A tyrosine on one of the target's helices sits amid a patch of small alanines, with arginines and a tryptophan-bearing strand nearby. The target is a bacterial helix-turn-helix domain-containing protein, and the binder is a 90-residue minibinder. Every structure and outcome here is computed, and none comes from a binding experiment.

Target sequence: MAPRFLTLADVTEELNISAAQAYALVRSGDLPAIQVGGRGQWRVEATELEGYIQRLYQQTRTRIDAGDFEG

Starting binder: SDAALQAAMDAYFLAKGDGASDAELKALGKRLLAELAAHKNITARQKGDVFDLDVTVGDIIFPMRLTRLPDDPGDFDTDLLKHKPAPPNQ

Predicted starting complex, target first:
Amino acid sequence: MAPRFLTLADVTEELNISAAQAYALVRSGDLPAIQVGGRGQWRVEATELEGYIQRLYQQTRTRIDAGDFEG
Amino acid sequence: SDAALQAAMDAYFLAKGDGASDAELKALGKRLLAELAAHKNITARQKGDVFDLDVTVGDIIFPMRLTRLPDDPGDFDTDLLKHKPAPPNQ
């Protein structure tokens, strides 16, 4: 069973991105997340990651339809 | 090199996001600062103790904010803002 809340390391694995990129996503709010514990550990709810992935699918589809292939 | 800088950024921000101790972040921050100082593709803006950097690694710009800490002038609190793709004609 997948955990309900993911660490940044989990996000890097799931999205196949760098840890710096994963940190930027949660820090900017692009990927909604929470901070827990006395030291503010970032945690991403699995449903928020799935929602983020679906938004990326839609954004990518829109770019393909418009002929815009910026990475 | 780009690879060395990327590794230093990944270590620092993964540790920071996982609540690493102040001592661990200080050590990783010194390594990151050394790699930033050696990196050529940086645009920097300073206002007082705050340095806003646009650091380009490969196809990505990483906007960083370094804030000098008051107790140790060699220490910075380093934060990473929203990243963006590099312009096509870099």

The binder's first helix lies along target A19, A20 and Y23, the tyrosine in question, and reaches W42 and R43. Its third and fourth strands meet the target's stretch from A20 to D30. Each mutant is compared with the parent, meaning the best design so far.

What happens when binder M9, which rests against target A20 from the first helix, becomes glutamine in M9Q? Computed binding goes down sharply. Q9 finds no steady partner. Binder F13 gains target A19, but binder D10 loses its hydrogen bond to the A20 backbone, and D79 loses its bond to target Y23 and its packing against R27. A polar amide is probably a poor neighbour for alanine's methyl group.

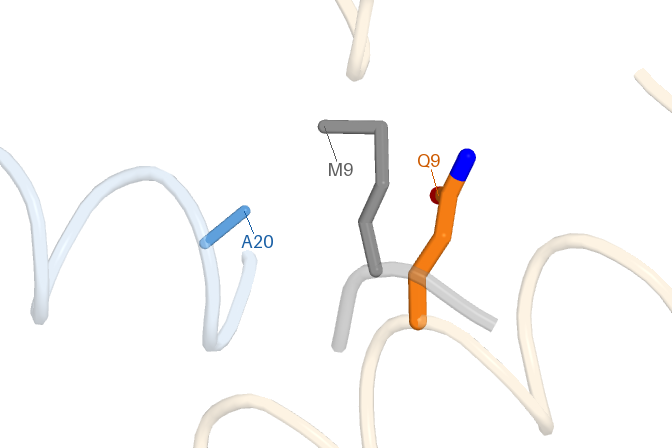
M9Q is shown beside target A20, with the old side chain gray, the new one orange and target residues blue. The close-ups each come from a single predicted structure, whose polar contacts are dashed; a bond that most other predictions lack is treated as absent in the text.

How does the binder take F62S together with L81F? Its F62 covers target A20 and Q21 from the third strand, while L81, on the fourth, only grazes A24. Predicted binding is weaker. The binder shifts, S62 hydrogen-bonds to target S18, and F81 settles against Y23 and A24. Several polar links vanish, including the salt bridge from binder D22 to target R39. The new contacts apparently cannot make up for this, though either mutation could be responsible.

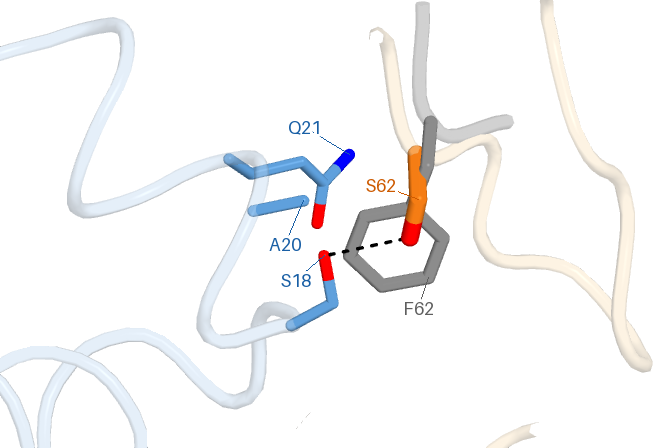
F62S is shown with target S18, A20 and Q21, the old binder superimposed on the new pose.

Binder L80, on the fourth strand, nestles among target A20, Y23 and A24, so what does the aromatic ring of L80F do? It is predicted to diminish binding greatly. F80 keeps Y23 and A24 but loses A20, and neighbouring binder D79 gives up its hydrogen bond to Y23 and its packing against R27. A rigid ring may fit this spot less neatly than branched leucine.

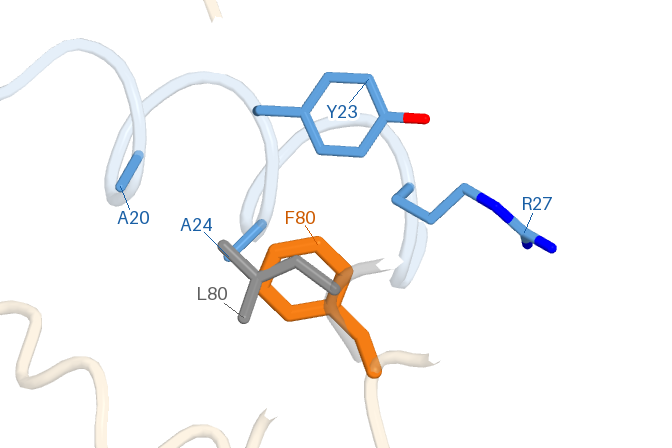
L80F is shown with target A20, Y23, A24 and R27.

What comes of K82Q, which removes the charge from a fourth-strand lysine lying against target S28 and D30? Computed binding hardly moves. Q82 still touches S28 but no longer D30, suggesting that the lysine gains little overall from being near that acidic residue.

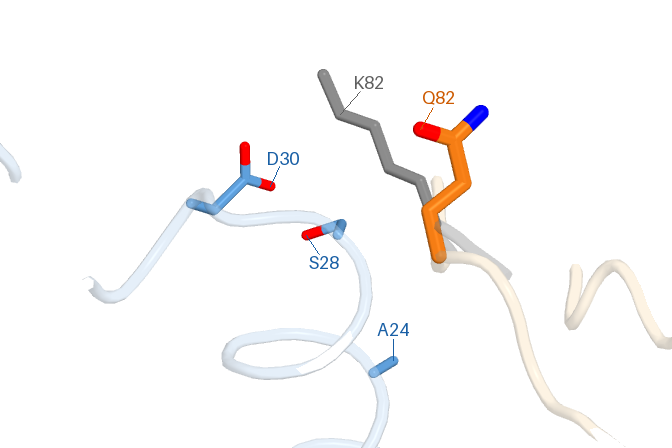
K82Q is shown with target A24, S28 and D30.

Binder G17, in the first helix, makes a backbone-to-backbone hydrogen bond with target W42. What if G17L gives it a side chain? Predicted binding is much weaker. The hydrogen bond survives and L17 touches target L8, Y23 and W42, while binder F13 loses target A20. Glycine probably lets the helix approach closely, so the added contacts may reflect crowding.

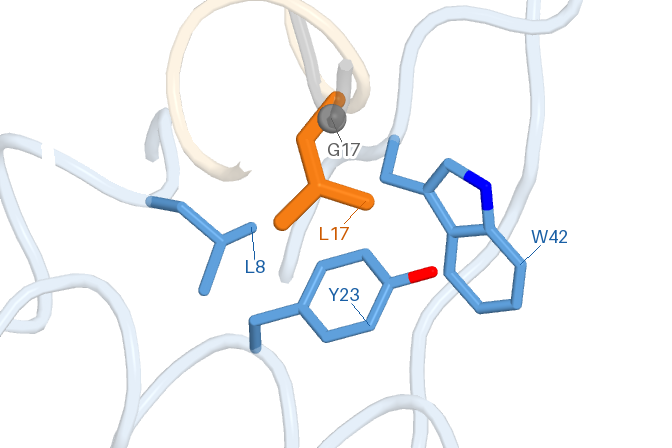
G17L is shown with target L8, Y23 and W42.

How does tyrosine fare in L80Y, replacing the leucine that meets target A20, Y23 and A24? Computed binding falls steeply. Y80 retains only A24, and binder D79 again stops packing against target R27. Both aromatic replacements lose A20 and disturb the same neighbour, which points to a space better shaped for leucine.

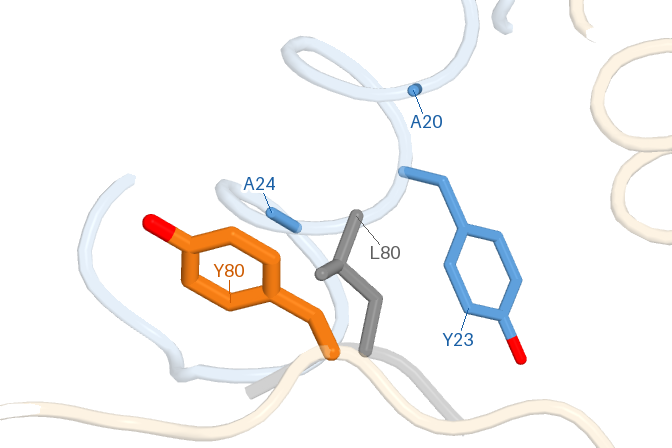
L80Y is shown with target A20, Y23 and A24.

What about K82S, which shortens the lysine beside target S28 and D30 to a serine? This mutation is predicted to boost binding, and the mutant becomes the parent. S82 merely brushes A24 and S28, and binder F13 loses target A20, so the contacts offer no direct explanation. Glutamine also removed the charge, without benefit, so small size is the likelier advantage, perhaps letting the strand settle more comfortably.

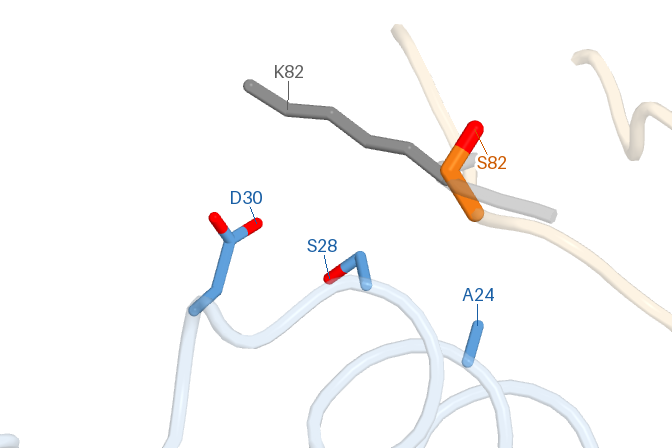
K82S is shown with target A24, S28 and D30.

In this new parent, binder L81 lightly touches target A24, R27 and S28. Does swapping it for its isomer, L81I, matter? Predicted binding is weaker. I81 has no lasting contact, binder H83 loses its present partners, target A24 and L25, and M9 loses target A20, although F13 regains it. Isoleucine branches closer to the backbone, which may alter how this strand sits.

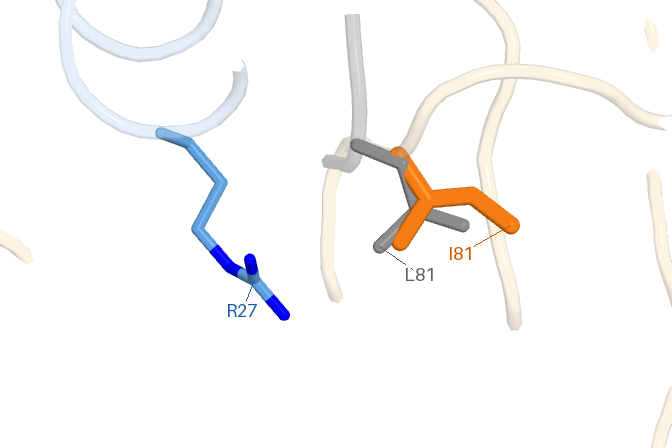
L81I is shown with target R27.

Neither binder G29, in the second helix, nor P63, in the third strand, holds a steady contact with the target. What follows from G29R and P63V together? Computed binding goes up, and both mutations are carried forward into the parent. Neither new residue engages the target, and binder M9 even loses target A20. The benefit may lie within the binder's fold, since arginine suits a helix better than glycine and valine suits a strand better than proline. Their separate shares are unknown.

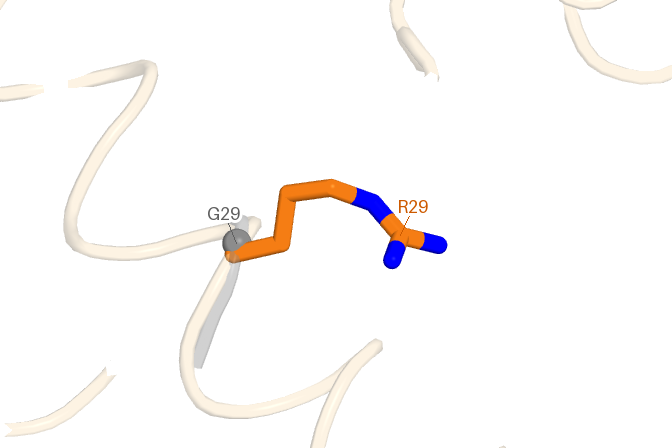
G29R is shown, with no target residue near enough to be drawn.

Binder Q6, early in the first helix, hydrogen-bonds to target S18. What does Q6D do? Predicted binding stays about level, and the parent is kept. The shorter aspartate makes no steady contact, so this bond at the edge of the interface seems to be worth little.

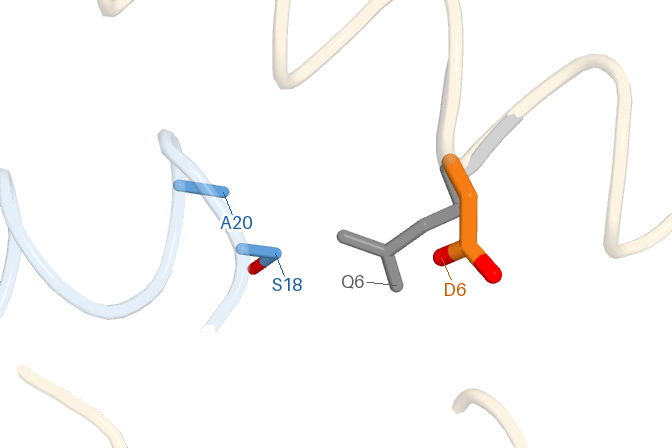
Q6D is shown with target S18 and A20.

What results from H83R, where the fourth-strand histidine leans on target A24 and L25? Computed binding is essentially unchanged. R83 touches the same pair, probably because the hydrocarbon stretch of arginine can stand in for the ring.

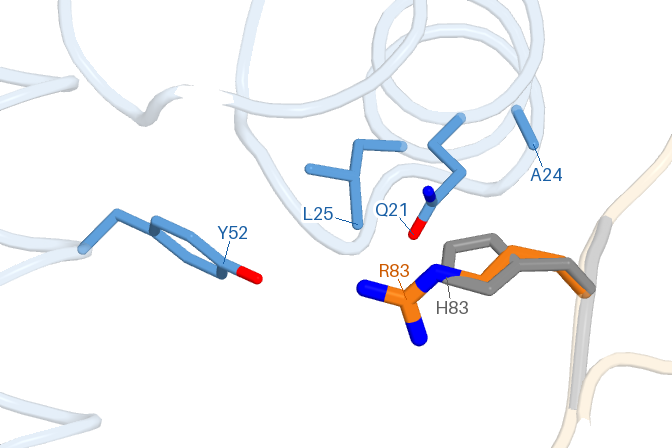
H83R is shown with target Q21, A24, L25 and Y52.

Binder L14, in the first helix, contacts target L8, A9 and A19, while F62 covers target A20 and Q21. How do L14Y and F62G combine? Predicted binding is far weaker. Y14 loses L8, G62 has no steady contact, and binder H83 loses target L25, although binder F13 and I60 pick up target A20. Hydrophobic packing is lost at both mutated positions, a plausible cause that cannot be pinned on either alone.

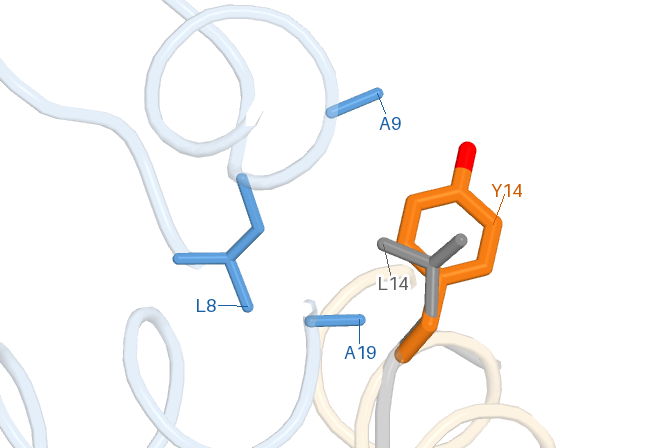
L14Y is shown with target L8, A9 and A19.

Binder S21 sits in a loop, just skimming target R39. What does the negative charge of S21D bring? It is predicted to leave binding much as it was. D21 likewise only skims the arginine and forms no salt bridge, perhaps because binder D22 already supplies one.

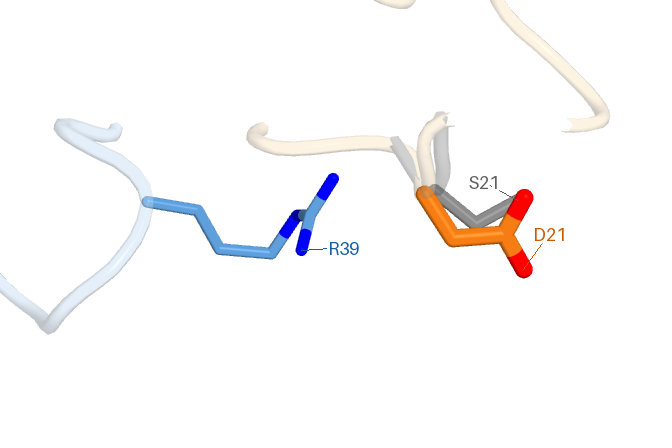
S21D is shown with target R39.

What if the ring over target A20 and Q21 gains a hydroxyl through F62Y? Computed binding holds steady. Y62 keeps both contacts, which suggests that the ring does the work and the hydroxyl is simply accommodated.

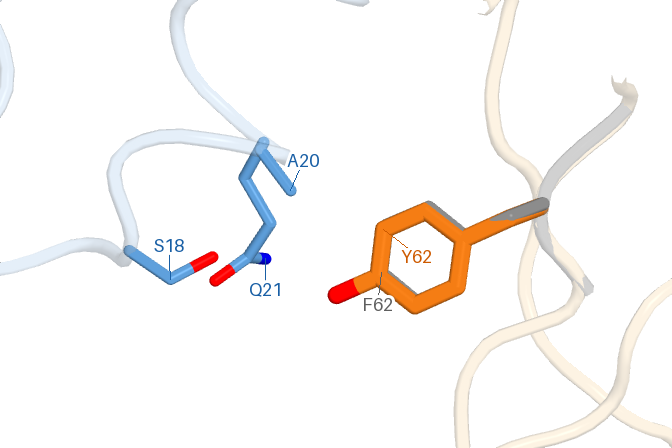
F62Y is shown with target S18, A20 and Q21.

Binder F13 rests against target Y23 from the first helix, and the binder's own A20, in the following loop, hydrogen-bonds through its backbone to target R39. What do F13W and A20P do together? They are predicted to diminish binding severely. Both new residues keep those contacts, but binder D79 loses its hydrogen bond to Y23. The larger ring might nudge the tyrosine, or proline might strain the loop; this mutant cannot distinguish the two.

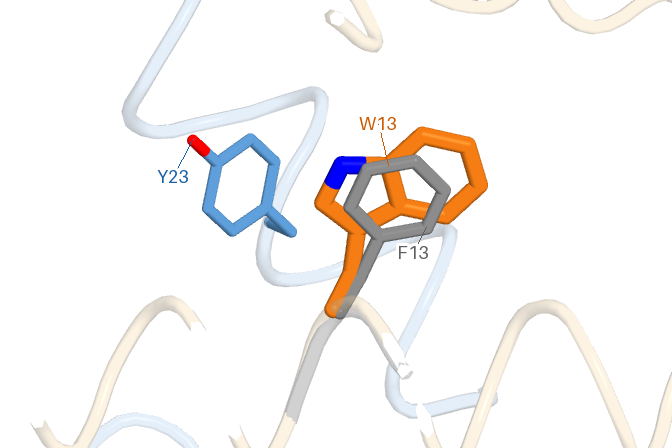
F13W is shown with target Y23.

What happens when Q6S, at the hydrogen bond to target S18, is paired with D79F? Binder D79, on the fourth strand, hydrogen-bonds to target Y23 and both lies against and forms a salt bridge with R27. Computed binding goes down. Neither new residue holds a steady contact, though binder M9 returns to target A20. Since Q6D dropped the S18 bond harmlessly, the loss of D79's polar links is the likelier cause, but that mutation is not tested alone.

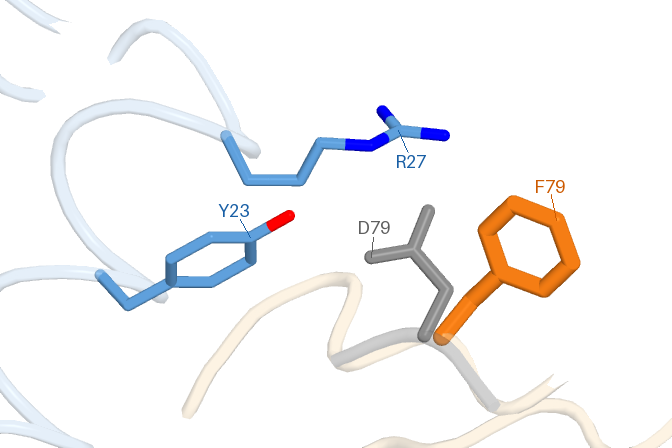
D79F is shown with target Y23 and R27.

The best design overall carries K82S, G29R and P63V. Its predicted binding is far stronger than that of the starting binder, and its interface is modelled with confidence.

Final binder: SDAALQAAMDAYFLAKGDGASDAELKALRKRLLAELAAHKNITARQKGDVFDLDVTVGDIIFVMRLTRLPDDPGDFDTDLLSHKPAPPNQ

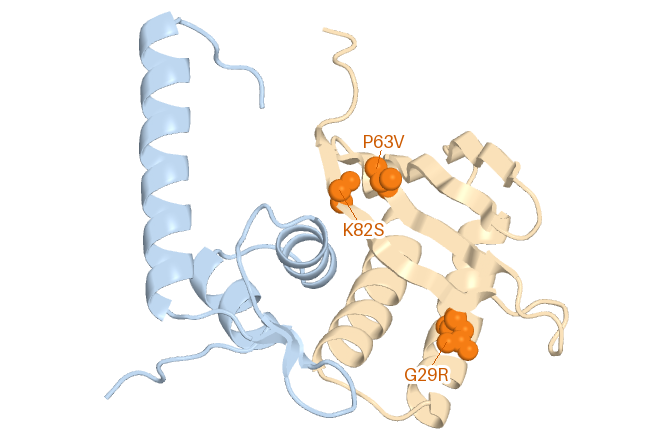
The final complex is shown with the target pale blue, the binder pale orange and the side chains that differ from the start as orange spheres.

The predictions favor a binder that fits closely around target A20, Y23 and A24. The clearest preferences are for leucine over aromatic rings at binder position 80, glycine over leucine at 17, and leucine over isoleucine at 81. Methionine is preferred to glutamine at 9, even though its direct contact comes and goes. Position 62 accepts phenylalanine or tyrosine over target A20 and Q21. Binder F13 against target Y23 and L14 against L8, A9 and A19 also look worth keeping, although their replacements appear only in double mutants.

Polar contacts surround this core: binder D79 with target Y23 and R27, D18 with R43, D22 with R39, and D10 with the backbone of A19 and A20. Of these aspartates only D79 is probed, and only alongside another mutation. Binder positions 6, 21 and 83 tolerate the replacements tried singly there. Beyond that, the predictions favor a small serine at 82 and the fold-friendly pair R29 and V63, and they disfavor added bulk at 17 and 80, where the two proteins already meet closely.